Side-chain edits in a minibinder against MazF

The binder covers a mixed surface on the mRNA interferase MazF: a hydrophobic stretch of strand, bordered by acidic side chains, with the end of a helix to one side. The second and third helices of the 87-residue binder lie across it. All structures and binding effects described here are predicted by computation, and none has been measured.

Target sequence: MTRSGGPPPQVLRGRIVAAVIDEELGEKYYLVVSNNRRNRRLDDFLAVRLTTSRKPDLDTIVTIDDPQSSWTGAVLCDDIVAIFKSEVTREEGALSPSTMSRVDQALRSALSL

Starting binder: MSERQVRGKLKRILRAVEELFAKYDLPEKIRKRLGLAYDLIQAFLEDGFVESGIRKIETFLRLVRKAVPEEEYERIKAIVLSEDEEQ

Each step edits the parent sequence, meaning the best design so far. Edits carry forward only when the variant improves on it.

Step 1 is S52R, in helix 3, where the serine hydrogen-bonds to target D78. The variant scores about level with the parent sequence, which stays. The arginine forms a salt bridge with target D59, bonds to the S109 backbone and rests against A110. These gains may simply offset giving up D78.

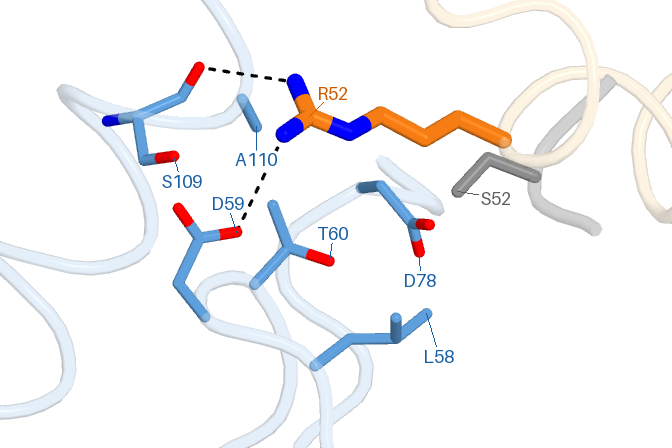
S52R near target D59, D78, S109 and A110, with the old side chain gray, the new one orange and target residues blue. In every panel, a dashed line is a polar contact in that particular model; the text goes by what most predictions agree on, which may be fewer bonds.

Step 2, K32N, replaces a helix 2 lysine that pairs with target D44 and lies against F84. The variant is predicted to bind worse. Its placement on the target is uncertain, but a short, neutral asparagine probably cannot replace the lysine's reach and charge.

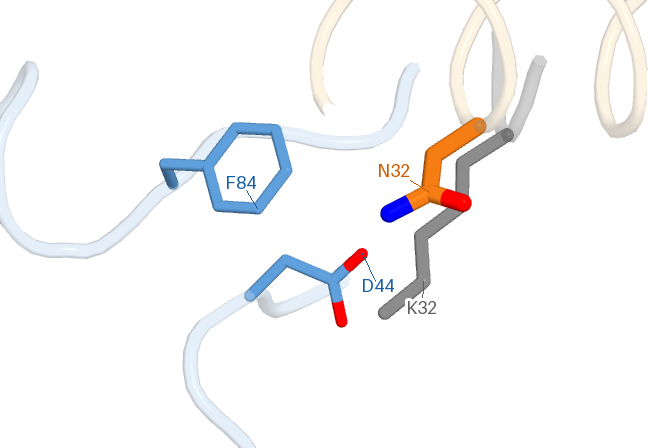
K32N beside target D44 and F84.

Step 3 is F49R, in the loop between helices 2 and 3, where the phenylalanine touches target L58. This design scores far above the parent sequence and takes its place. The arginine pairs with target D59 and bonds to the S109 backbone. Binder F44 and S52 also settle against target D78, and binder K56 pairs with target D79 while losing its bond to the D78 backbone. The likely advantage over step 1 is reaching D59 with the serine still on D78.

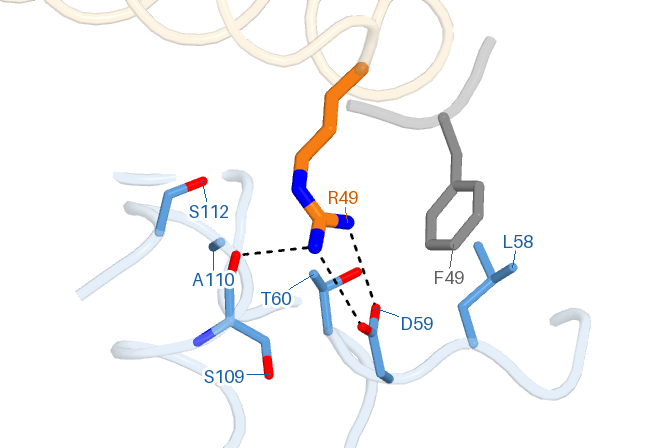
F49R with target L58, D59 and S109.

Step 4 combines S52R and K56F in helix 3. The serine contacts target D78, while the lysine pairs with target D79 and bonds to the I80 backbone. Predicted binding is far worse. Binder R52 takes up target D59, binder R49 loses its links to D59 and S109, and the phenylalanine only grazes target D78 and I80. Competition between the arginines and loss of the lysine could both contribute.

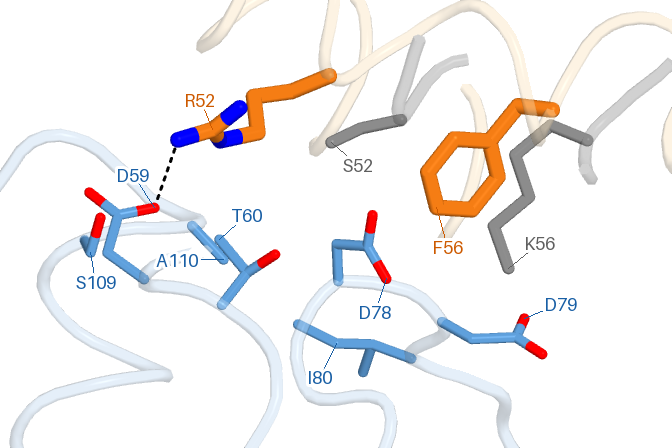
S52R and K56F among target D59, D78, D79 and I80.

In step 5, L36Q changes a helix 2 leucine seated on target I80, V81 and A82. The result scores far below the parent sequence. Of those partners, glutamine keeps only A82. A polar amide is probably a poor match for this nonpolar stretch of strand.

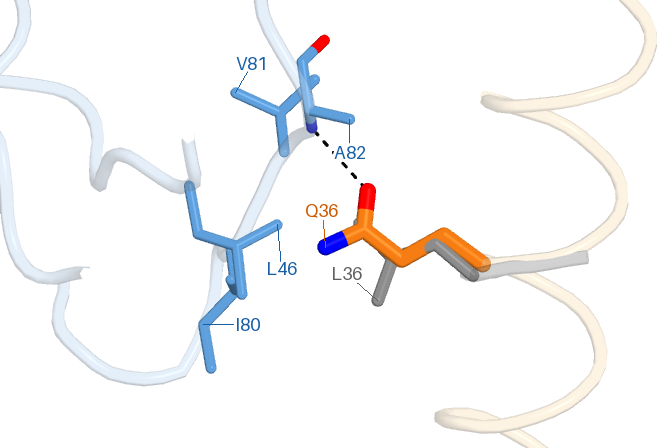
L36Q over target I80, V81 and A82.

Step 6 is R33V. This helix 2 arginine lies against target I21 and F84, bonds to the A82 backbone and pairs with E87. The variant is predicted to bind far worse, and the model gives it no reliable placement. Valine presumably lacks both the length and the polar tip that this site uses.

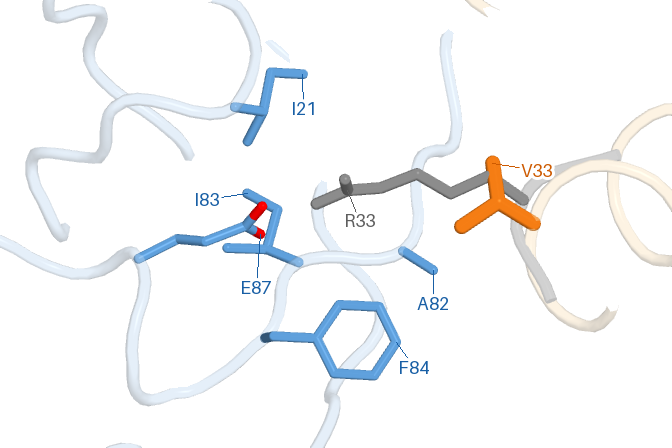
R33V, laid onto the earlier design's pose, near target I21, A82, F84 and E87.

Step 7 pairs P27S, at a loop position with no lasting target contact, with K29R, at a helix 2 lysine touching target F84. Predicted binding is essentially unchanged, and neither edit is kept. The arginine retains F84, bonds to target S86 and pairs with E87. The added contacts do not explain the flat result, though losing the proline could mask a gain.

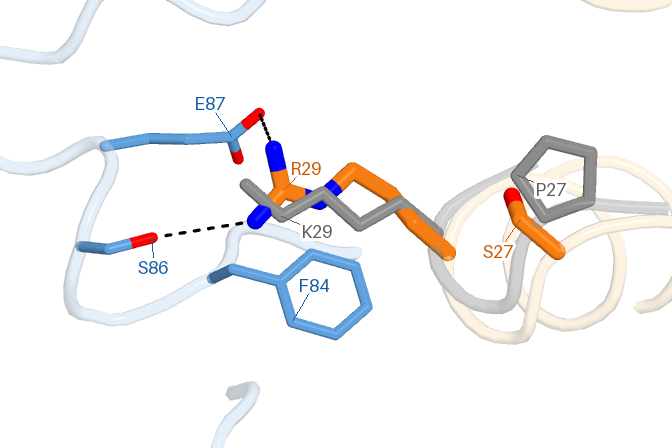
K29R and P27S, with target F84, S86 and E87.

Step 8, R55G, removes a helix 3 side chain that pairs with target D78 and leans on D79, close to the like charge of the target's own R49. It scores below the parent sequence. Glycine holds no stable contact with the target, and its flexibility may also loosen the helix.

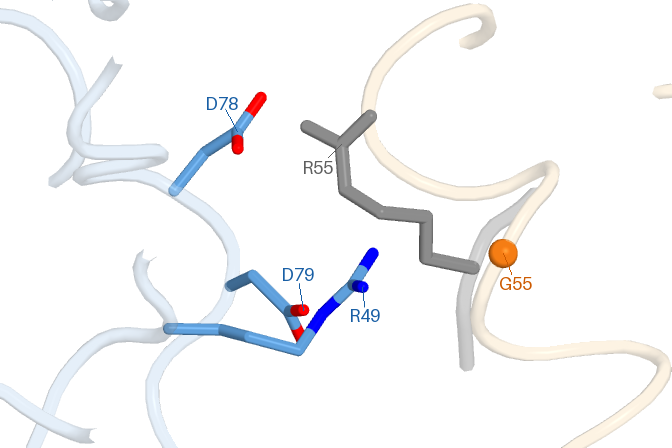
R55G beside target R49, D78 and D79.

Step 9 changes the same arginine with R55M and adds E51P, at a helix 3 glutamate that brushes target L58. The pair is predicted to bind far worse. Methionine only skims target D79, proline makes no lasting contact, and binder R49 loses its salt bridge to target D59. Proline may distort the start of the helix, but the effects of the two edits cannot be separated.

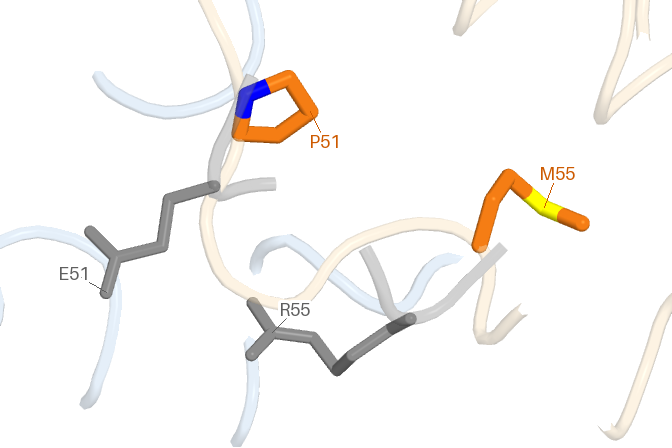
R55M and E51P, with the old binder laid onto the new pose.

Step 10 is R49I with K56L. The binder's arginine engages target D59 and S109, and its lysine engages target D79 and I80. This variant scores far below the parent sequence. Isoleucine rests on target L58, as the starting phenylalanine does, and leucine finds no steady partner. Removing both positive charges opposite acidic loops is the likely cost.

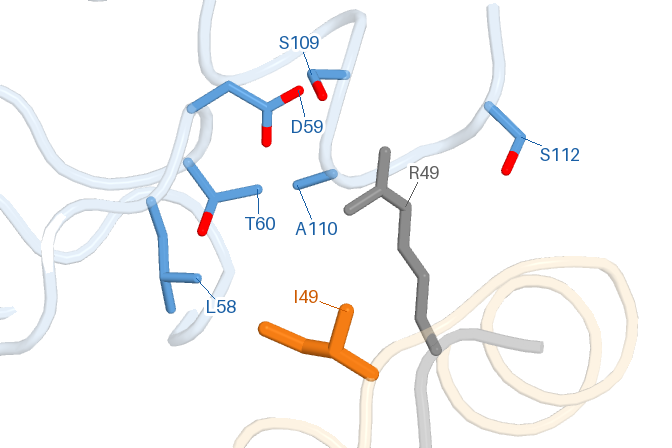
R49I near target L58, D59 and S109.

Step 11 brings A43I in helix 2 and T59E in helix 3, where neither old residue has a steady target contact. The design is predicted to bind better and becomes the parent sequence with both edits. Isoleucine reaches target L111, while glutamate sits near the like charge of target D79. The hydrophobic contact is the more plausible benefit, but neither edit is tested alone.

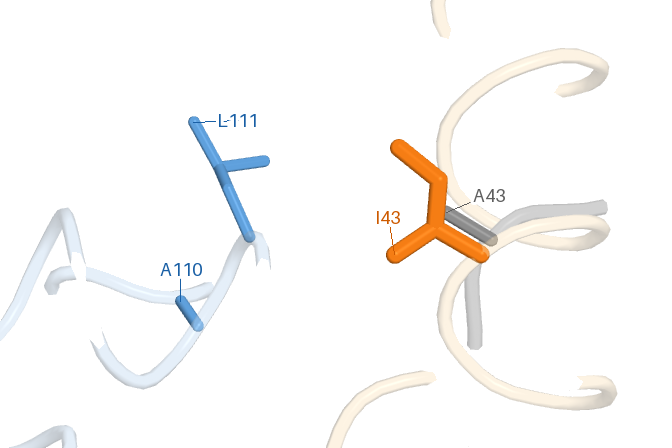
A43I beside target A110 and L111.

Step 12 is F44L, at a helix 2 ring that now only lightly touches target D78 and A110. It scores below the parent sequence. Leucine has no persistent target contact, and binder K56 loses its bond to the target I80 backbone. The ring may support neighbouring contacts more than its own light touch suggests.

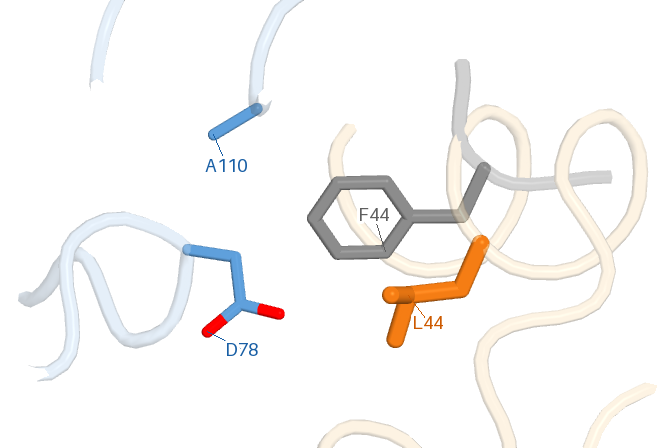
F44L near target D78 and A110.

In step 13, R33F replaces the arginine that contacts target I21, the A82 backbone and E87. Predicted binding is far worse, with no dependable arrangement of the complex. Bulk alone apparently cannot stand in for the arginine's charge and hydrogen bonding.

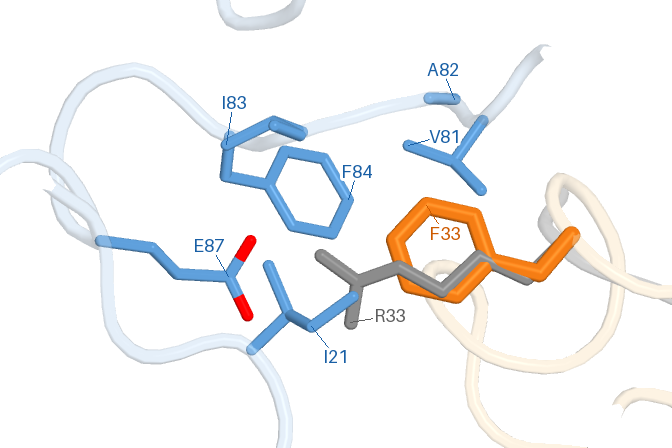
R33F among target I21, A82, F84 and E87.

Step 14, R33L, starts from the same arginine and the same contacts. It too scores far below the parent sequence. Leucine lies against target A82 and F84 but makes no polar bonds, and binder L36 loses target I80. Together with valine and phenylalanine, this suggests that a hydrophobic side chain is insufficient here.

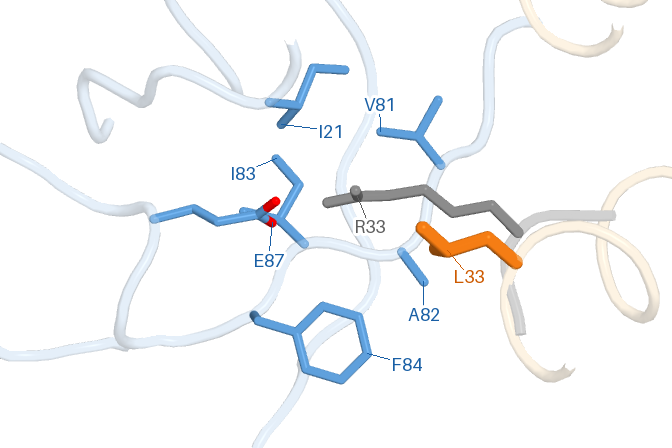
R33L with target I21, A82, F84 and E87.

Step 15 combines L40F, at a helix 2 leucine resting on target I80, with K66R, at a helix 3 lysine paired with target D22. The variant is predicted to bind far worse. Both new residues keep those partners, and phenylalanine adds target L111, but binder L36 loses target I80 and binder R62 loses target L25. The larger ring may crowd the interface, although K66R cannot be excluded as a cause.

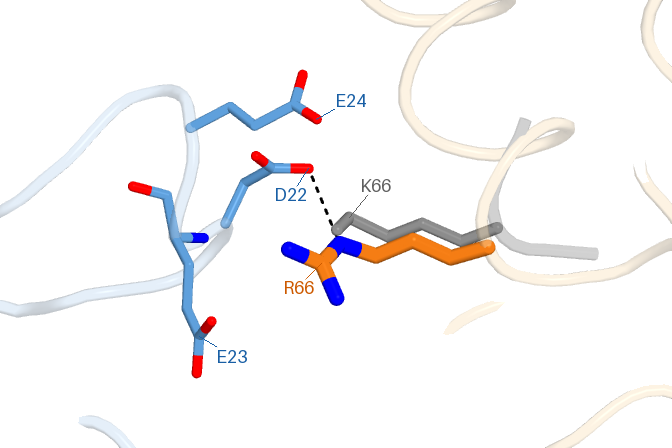
K66R near target D22, E23 and E24.

Step 16 is D47G, at the end of helix 2, where the aspartate hydrogen-bonds to target S112. The variant scores above the parent sequence and is carried forward. Glycine scarcely reaches S112, and binder R33 regains contact with target F84. The local contacts do not explain the gain. Glycine may ease the turn out of the helix, or shedding a negative charge may help near an acidic surface.

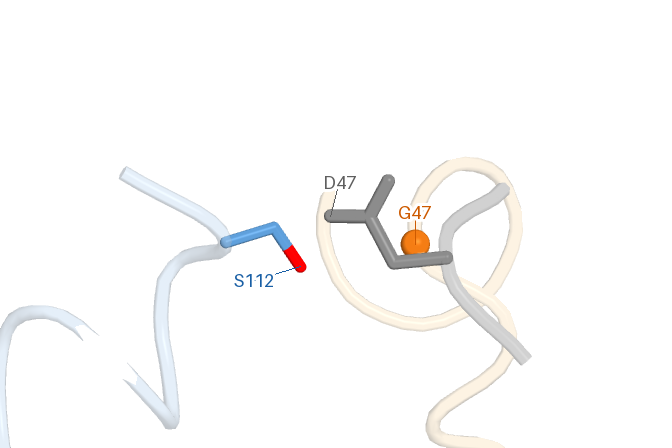
D47G beside target S112.

Step 17, R55L, replaces the arginine that now pairs with target D78 and D79 near target R49. Predicted binding is about the same, so the parent sequence stays. Leucine still leans on D79, while binder L36 loses target I80. Relief of charge repulsion may balance the lost salt bridges. Since neither glycine nor methionine keeps firm contact with D79, packing may matter more here than charge.

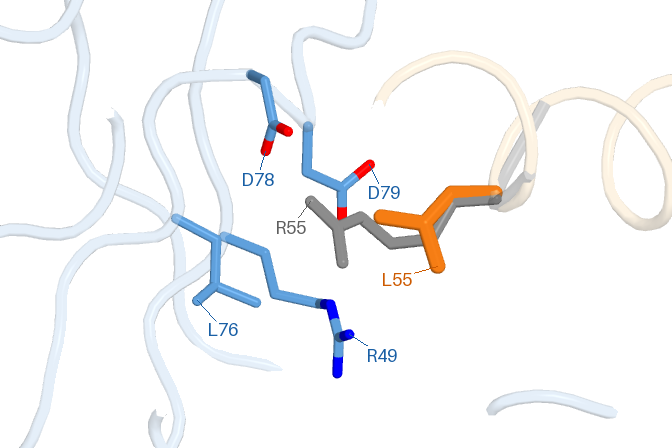
R55L among target R49, L76, D78 and D79.

Step 18 is R62W, at a helix 3 arginine that pairs with target D22 and touches L25. It scores on a par with the parent sequence and is not kept. Tryptophan lies against target I21 and D22, and its broad face may compensate for the missing salt bridge.

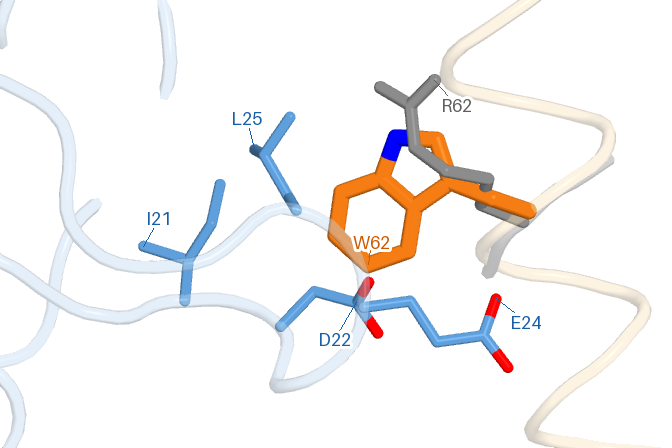
R62W with target I21, D22, E24 and L25.

The best design overall carries A43I, D47G, F49R and T59E. It is predicted to bind far better than the start, and its interface is modelled with confidence.

Final binder: MSERQVRGKLKRILRAVEELFAKYDLPEKIRKRLGLAYDLIQIFLEGGRVESGIRKIEEFLRLVRKAVPEEEYERIKAIVLSEDEEQ

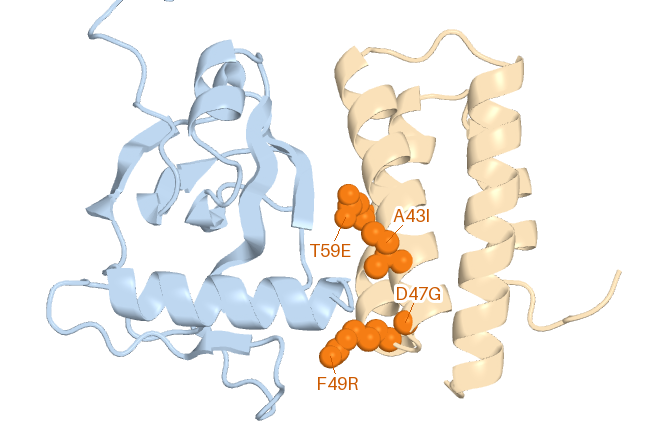
The whole final complex, with the target pale blue, the binder pale orange and side chains that differ from the start as orange spheres.

The predictions favor a binder with a hydrophobic centre and well-placed positive charges around it. On helix 2, binder L36 and L40 cover the target strand around I80, and binder I43 extends the patch to target L111. Position 44 does better with phenylalanine than with leucine. Position 33 favors arginine, which spans the target's A82 backbone and E87, and position 32 favors lysine over asparagine opposite target D44.

In the binder's loop, arginine at position 49 gives the largest predicted gain, reaching target D59 while binder S52 holds target D78 and binder K56 bonds to the target I80 backbone. Glycine is preferred to aspartate at binder position 47. Positions 55 and 62 are more tolerant, accepting leucine and tryptophan respectively with little predicted change.

The predictions disfavor hydrophobic replacements at binder position 33, a polar amide at 36 and glycine at 55. On the weaker evidence of paired edits, they also argue against proline at 51, phenylalanine at 40, a nonpolar residue at 56 and a second arginine competing for target D59.